# Designing a minibinder against a DUF4304 domain-containing protein

The target was a DUF4304 domain-containing protein.

Target sequence: MTGSPTVSQLVKAAAREHLAPLGLRQRAGSRLWFDDRGWWLINVEFQPSRRQGTYLNVGAMWLWNDRDHWSFDDGSRVYWRADGSFTAEVPFGERGWADFLDYRTPEQFTNDLGRVARVAAQQVQQLREQFPDPHAAANQLTSRSTRPAEARLWHLFNSAAAAGLSGDAQTARRLLDTITVDPLELDWAHELAGRSAELSSLNDNALRNRLIETIEATRQRLKLPTTPLHLSSPDAA

Starting binder: SVVKILSRYPGNFLYKYAFEYLDDYRYDKKNGEKVDDEEVEQVIEVLKSYFGENSEVVKRFLKKLKDFLDDDN

A model of the two together, with the target as the first chain:
Amino acid sequence: MTGSPTVSQLVKAAAREHLAPLGLRQRAGSRLWFDDRGWWLINVEFQPSRRQGTYLNVGAMWLWNDRDHWSFDDGSRVYWRADGSFTAEVPFGERGWADFLDYRTPEQFTNDLGRVARVAAQQVQQLREQFPDPHAAANQLTSRSTRPAEARLWHLFNSAAAAGLSGDAQTARRLLDTITVDPLELDWAHELAGRSAELSSLNDNALRNRLIETIEATRQRLKLPTTPLHLSSPDAA
Amino acid sequence: SVVKILSRYPGNFLYKYAFEYLDDYRYDKKNGEKVDDEEVEQVIEVLKSYFGENSEVVKRFLKKLKDFLDDDN
């Protein structure tokens, strides 16, 4: 005799209803769904908890970051209030926003999952429009300062990588050259600074080609299909 | 480990996982589960490294931790 459906079963059903029609695929054995944009991914993660229920994360994964795991480089959580409003970002200290969806009954959880999954679907479409090609990513990342909840060195590196991939090696090197670290910093920062210096030392064509090679290597490690990278909007002239 | 997991989420998502770690730590400690106090310090050091020692992220994390410990009294 099976009991009530599990969190995982209901989450999968909601993702199949609201995300699969947009073309998102489930990463096998996980609560992560992804939209493959070639040089980057849009990830939607139903994040597990010690409590019965889920958080819901939506964001970008930049494939130039040479990782062997699935992650987020930029993104947000689906937040909601009792009045039914939703947001992707809550300023620190602002109250009244929830981010965890409790499983109390199957009907309640299914209905609430439907609401937040529809919002996540809208956020996926917004990200698709926000980053149609590396030039758009470079413009947006290089034109703003680091946000309060953002790691400064990662913002600088990702801005530089987007610029380099778009063909703007001068901007890329200028940003990479600002990535310096105190000798007492942790290994992650030294590794990022070392990679920044290596990229900055390359000539213009080599810099862009290195970023492309990194994207392709990352795709292979994540077991993504081999496909030609589309680094420009199909409609760009 | 938590530090390894957190280092997988650079940028604005790292702090969200760190705050959830603190909620889980509080839940486990309140319910008598074994917790790792050294691991909490390691999380703080990762946050300081990513966001800066005087950042709003670190300040809010330390405040939440302090409020949790005071509520146990």
């Amino acid at each position: 005799m099976t009991g009530s459906p599990t969190v995982s079963q209901l989450v999968k059903a909601a993702a199949r209803e609201h995300l699969a029609p947009l073309g998102l695929r489930q990463r096998a054995g996980s609560r992560l769904w992804f939209d493959d944009r070639g040089w980057w991914l849009i990830n939607v993660e139903f994040q597990p908890s010690r409590r019965q229920g889920t958080y819901l994360n939506v964001g970008a994964m930049w494939l130039w970051n040479d990782r062997d795991h699935w992650s987020f480089d930029d993104g947000s959580r689906v937040y909601w209030r009792a009045d039914g409003s939703f947001t992707a970002e809550v300023p620190f200290g602002e109250r009244g926003w929830a981010d965890f969806l409790d499983y109390r009954t199957p009907e309640q959880f299914t209905n609430d999952l439907g609401r937040v999954a529809r919002v996540a679907a809208q956020q996926v479409q917004q990200l698709r429009e926000q980053f149609p090609d590396p030039h758009a990513a470079a413009n947006q990342l290089t034109s703003r300062s680091t946000r309060p909840a953002e790691a400064r060195l990662w913002h600088l590196f990702n801005s530089a990588a987007a610029a380099g991939l778009s063909g703007d090696a001068q901007t890329a090197r200028r940003l990479l050259d600002t990535i310096t670290v105190d000798p007492l910093e942790l290994d992650w920062a030294h590794e990022l600074a070392g990679r920044s210096a290596e990229l900055s030392s390359l000539n213009d064509n080599a810099l862009r080609n290195r970023l492309i090679e990194t994207i392709e290597a990352t795709r292979q490690r994540l077991k993504l299909p081999t496909t030609p990278l589309h680094l420009s909007s199909p409609d760009a002239a | 480990s938590v530090v390894k997991i957190l280092s997988r989420y650079p940028g604005n998502f790292l702090y969200k996982y760190a705050f959830e770690y603190l909620d889980d730590y509080r839940y486990d400690k309140k319910n008598g589960e074994k917790v790792d106090d050294e691991e909490v310090e390691q999380v703080i050091e990762v946050l300081k490294s990513y966001f800066g020692e005087n950042s709003e992220v670190v300040k809010r994390f330390l405040k939440k931790l302090k409020d949790f410990l005071d509520d146990d009294n």

All structures and effects described here came from a structural model, so they are plausible predictions that no measurement has verified.

## Helix 2 and the polar patch around target Gln47

The first candidate, E20S, was predicted to bind more tightly and became the incumbent. Binder Glu20 had formed a salt bridge with target Arg77, but also lay near the like-charged Asp99. Serine gave up both while still hydrogen-bonding to Gln47 and packing against Tyr55. Binder Tyr17 lost its bond to Gln47, whereas binder Asp23 engaged target Arg51 and Tyr55, despite now lying near Asp99 itself. A smaller side chain may have let the helix settle closer.

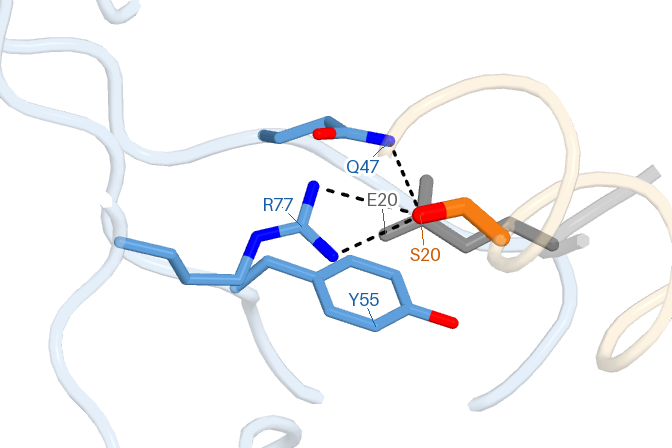
E20S beside target Gln47, Tyr55 and Arg77, with the old side chain gray, the new one orange and target residues blue. Dashes in these pictures mark polar contacts in a single prediction; a bond that most other predictions lack is treated as absent in the text.

With S20Q and R60Q together, predicted affinity decreased. Binder Gln20 kept serine's contacts and added a hydrogen bond to the backbone of target Pro48, while Gln60 rested on target Phe92 as arginine had. The contacts did not explain the decline, and either mutation could have caused it.

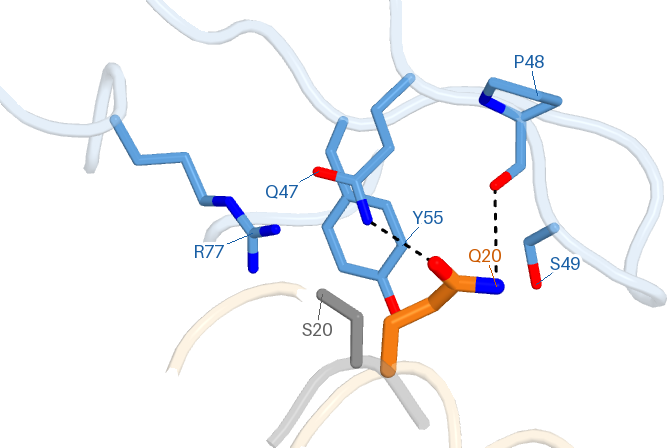
S20Q among target Gln47, Pro48, Tyr55 and Arg77.

D23P was also predicted to bind more weakly. Binder Asp23 had supplied a salt bridge to target Arg51 and a hydrogen bond to Tyr55, but proline only grazed them. Those losses, perhaps with distortion of the helix, apparently outweighed any relief from repulsion by target Asp99.

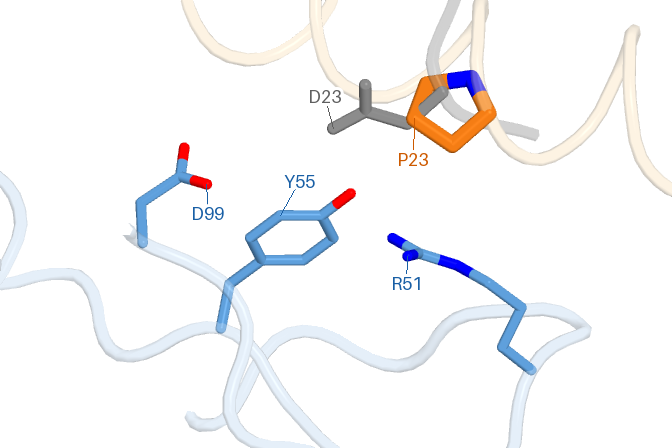
D23P near target Arg51, Tyr55 and Asp99.

## The start of helix 2 and neighboring helices

Combining F13L with S49N decreased predicted affinity. Binder Phe13 had lain across target Asn57, Gly59, Phe72, Gly75 and Ser76, and the smaller leucine no longer reached Gly59. In helix 3, asparagine lost the hydrogen bonds from binder Ser49 to target Glu185 and Trp188, while binder Phe51 slipped off Glu150 and Ala151. Either site could have been responsible.

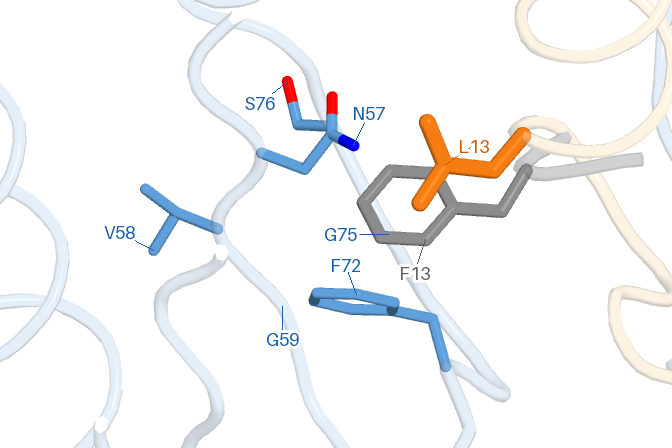
F13L against target Asn57, Gly59, Phe72, Gly75 and Ser76.

The candidate carrying Y15M and R60E was predicted to bind more tightly, and it replaced the incumbent. Binder Tyr15 had packed on target Phe92; flexible, nonpolar methionine also reached Ala149, which binder Val57 ceased to touch. Glu60 retained arginine's contact with Phe92. Methionine may have fitted this hydrophobic patch better, but its contribution could not be separated from the charge reversal.

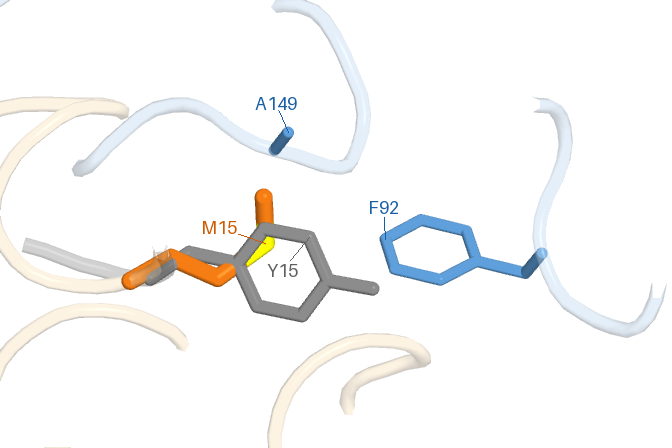
Y15M beside target Phe92 and Ala149.

Predicted affinity decreased when N12K and M15R were introduced. Binder Lys12 preserved asparagine's hydrogen bond to the target Gly75 backbone and gained salt bridges with Asp74 and Glu89, but approached the positive Arg147. Binder Arg15 kept methionine's contact with target Phe92 and lost Ala149. Repulsion or poorer nonpolar packing may have outweighed the new salt bridges.

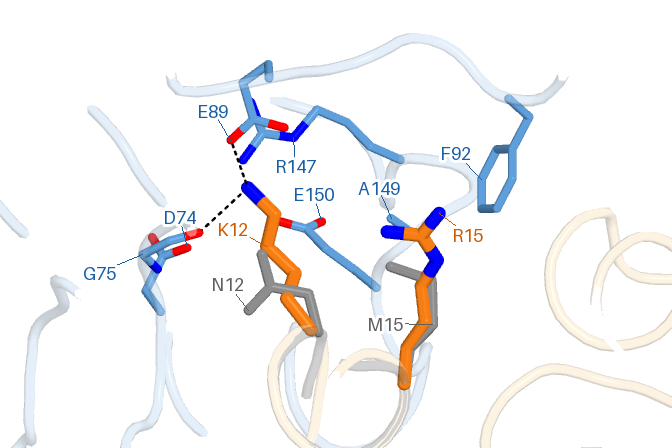
N12K and M15R among target Asp74, Gly75, Glu89, Phe92, Arg147 and Ala149.

## Helices 2 and 3 across the target's strands and loops

S49D paired with L62E gave weaker predicted binding. Like asparagine earlier, aspartate at binder position 49 stayed against target Leu186 but lost the hydrogen bonds to Glu185 and Trp188, suggesting that serine's small hydroxyl suited this spot. Binder position 62 had no stable target contact before or after, although replacing leucine with a charge could have disturbed the fold.

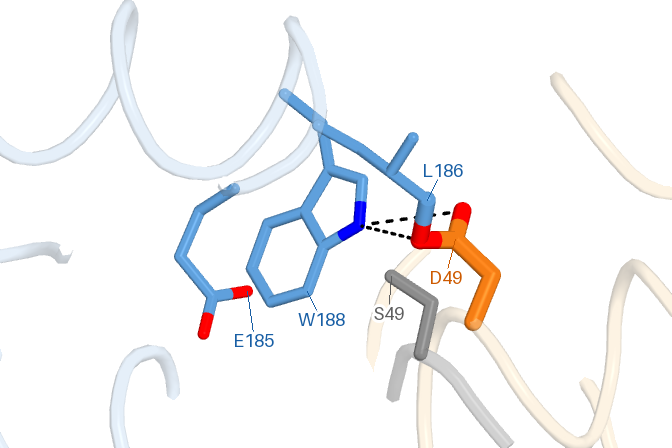
S49D near target Glu185, Leu186 and Trp188.

The single mutation Y17N decreased predicted affinity. Binder Tyr17 had packed against target Gln47 and hydrogen-bonded to Glu45, whereas asparagine offered only a bond to Gln47. Binder Ser20 and Asp24 also lost hydrogen bonds, to target Gln47 and the Arg50 backbone respectively. The ring may have helped seat the whole helix.

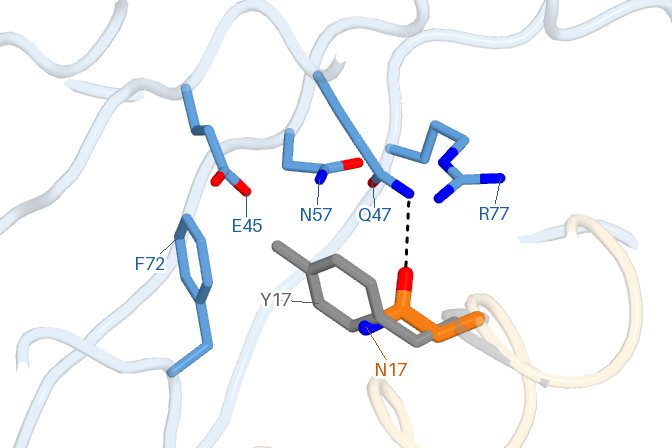
Y17N among target Glu45, Gln47, Asn57 and Phe72.

Y17F with F51Y left predicted affinity about the same. Binder Phe17 lost the bond to target Glu45 but still packed on Gln47, and binder Tyr51 covered target Ala149, Glu150 and Ala151 as phenylalanine had. Unless the mutations offset each other, the ring at position 17 probably mattered more than its hydroxyl.

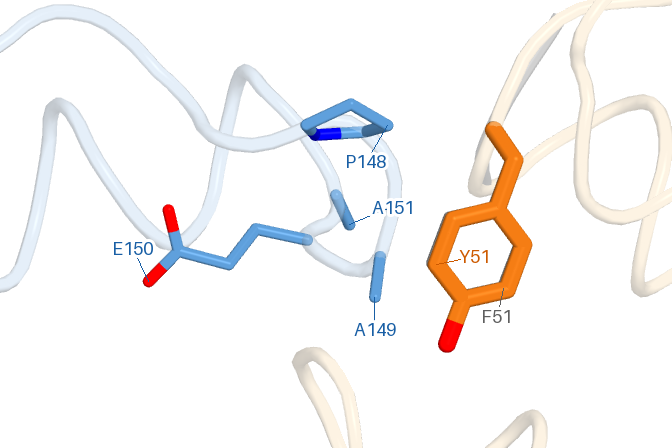
F51Y against target Ala149, Glu150 and Ala151.

K16L was predicted to bind about as tightly as the incumbent, which was retained. Leucine lay against target Ser76 and Arg77 just as binder Lys16 had, suggesting that a hydrocarbon chain sufficed without the charge. Elsewhere, binder Pro10 moved from target Trp154 to Phe72, and helix 3 lost some contact with Trp154 and Trp188, at no evident net cost.

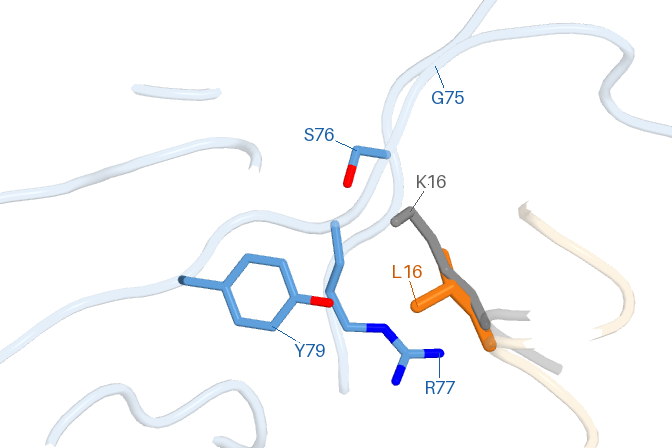
K16L beside target Ser76 and Arg77.

E45A made no appreciable difference to predicted affinity. Binder Glu45 had only brushed target Leu186, as did alanine, so shortening it apparently removed little of value.

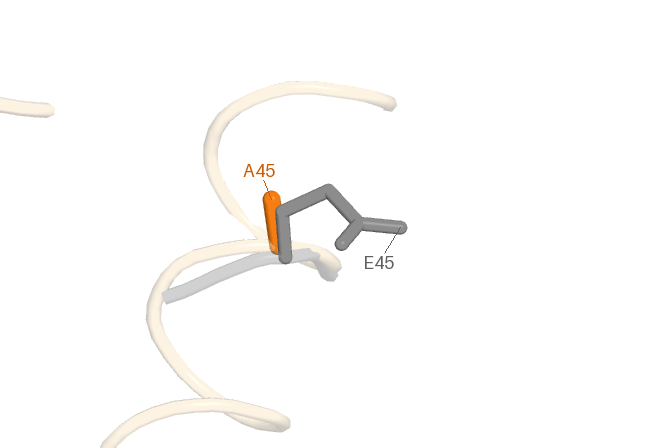
E45A, with no target residue near enough to be shown.

For D24W, the prediction was weaker binding. Binder Asp24 had hydrogen-bonded to target Ser49 and the Arg50 backbone. Tryptophan still packed on Arg50 but made neither bond, and binder Asp23 lost its salt bridge with target Arg51. This loop seemed to prefer a compact hydrogen-bond acceptor to a large ring.

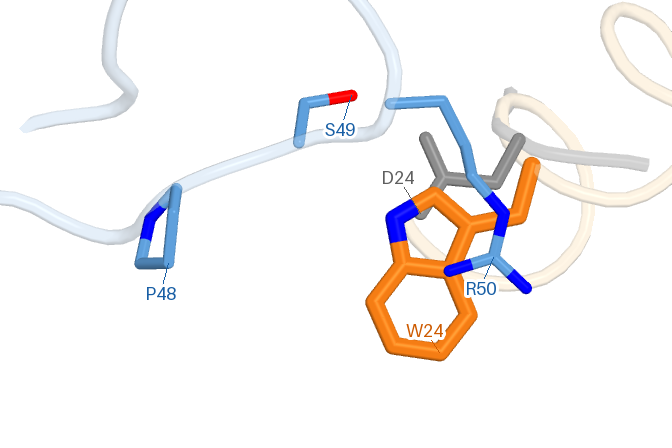
D24W near target Pro48, Ser49 and Arg50.

N12W and Y50W together decreased predicted affinity. Binder Trp12 spread across target Asp74, Gly75 and Ser76 and made a backbone hydrogen bond with Ala149, but lost asparagine's bond to Gly75. Binder Trp50 matched tyrosine's contacts with target Ala151, Trp154 and Trp188. Binder Lys16 gained a bond to target Tyr79, but, like Phe13 and Phe51, lost some packing, so either larger ring may have displaced its neighbors.

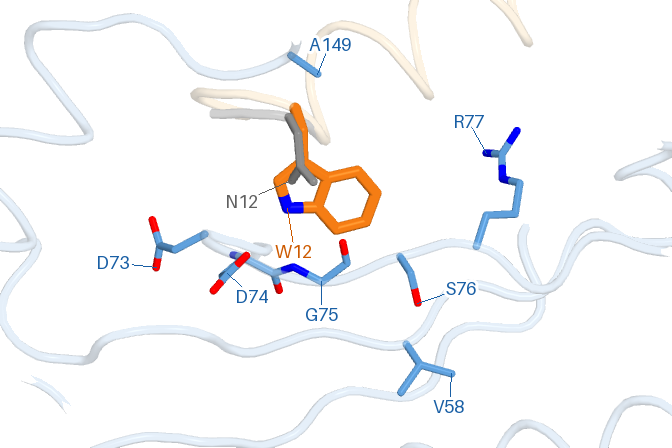
N12W beside target Asp74, Gly75, Ser76 and Ala149.

## Helices 3 and 4 and the preceding loop

Predicted affinity was essentially unchanged by E45R with E56D. Binder position 45 still only skimmed target Leu186, and the shorter Asp56 kept glutamate's contact with target Phe92. Position 45 thus appeared indifferent to charge.

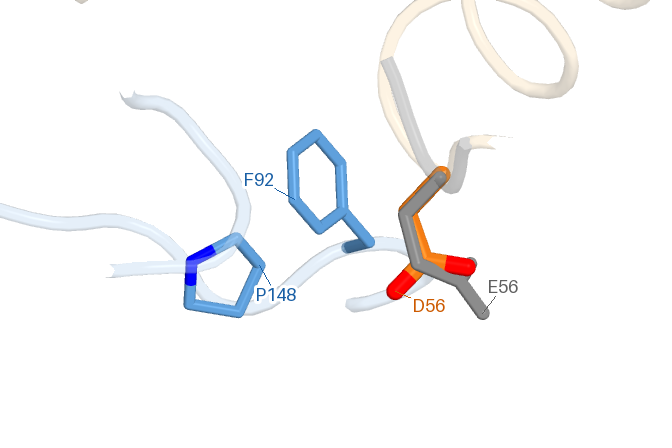
E56D near target Phe92 and Pro148.

V46I likewise left predicted binding where it was. Both side chains made only glancing contact with target Leu186, so the extra carbon probably buried little surface.

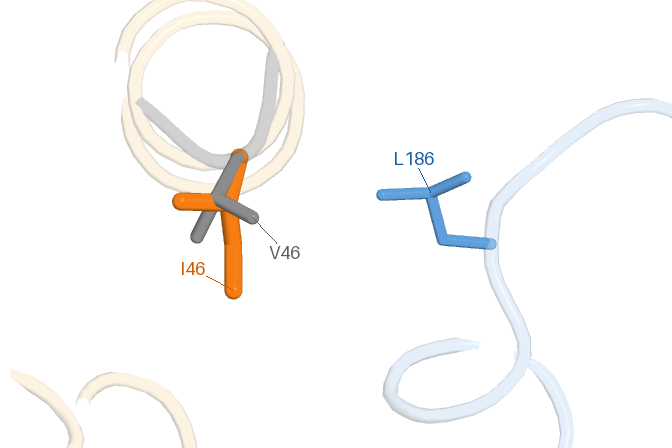
V46I near target Leu186.

E33P was predicted to bind more weakly. Binder Glu33 had made slight contact with target Arg50, and proline made no lasting contact. So small a loss hardly explained the outcome; proline may have reshaped the binder's loop.

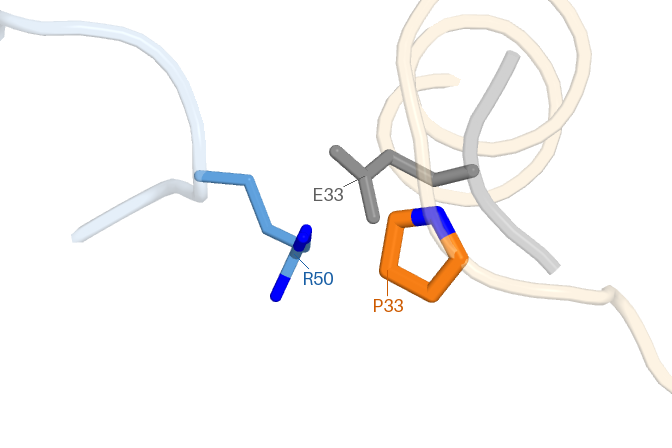
E33P near target Arg50.

V57R caused a large decrease in predicted affinity. Binder Val57 had packed on target Phe92, but arginine touched Ala149 instead. Binder Met15 lost both of those partners, and binder Tyr50 lost target Trp154. The long, charged side chain probably disrupted the hydrophobic cluster around Phe92.

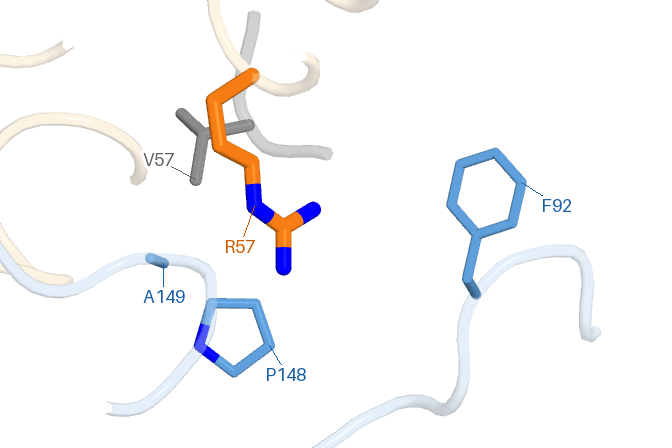
V57R among target Phe92, Pro148 and Ala149.

## The whole interface

The best design carried Y15M, E20S and R60E. It was predicted to bind far more tightly than the starting binder, with a confidently modelled interface.

Final binder: SVVKILSRYPGNFLMKYAFSYLDDYRYDKKNGEKVDDEEVEQVIEVLKSYFGENSEVVKEFLKKLKDFLDDDN

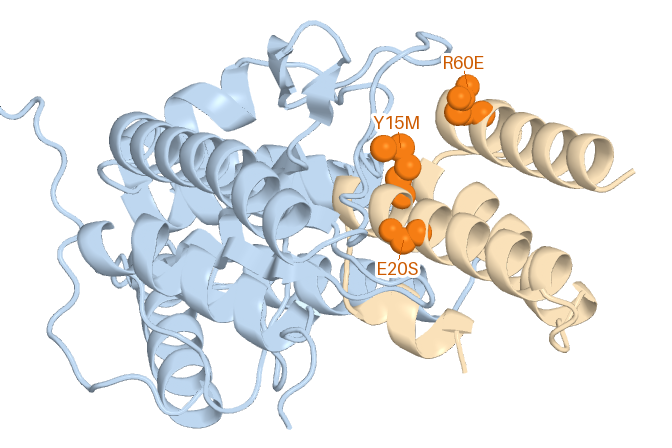
The final complex, with the target pale blue, the binder pale orange and side chains that differ from the start shown as orange spheres.

Along binder helix 2, the predictions favored an aromatic ring at position 17 against target Gln47, a small serine at 20, and aspartates at 23 and 24 for the target's Ser49–Arg51 loop. Around target Phe92 and Ala149, they favored compact, nonpolar valine at binder position 57 and, in combination, Met15 and Glu60.

Paired mutations gave more tentative support to binder Asn12 by the target Gly75 backbone, Phe13 over target Phe72 and Gly59, and binder Ser49 between target Glu185 and Trp188. Binder Tyr50 and Phe51 provided aromatic packing around target Ala151. Binder positions 16, 45, 46 and 56 tolerated the substitutions tried.

The predictions argued against proline at binder positions 23 and 33, loss of the ring at 17, tryptophan at 24 and, most strongly, arginine at 57 in the hydrophobic patch.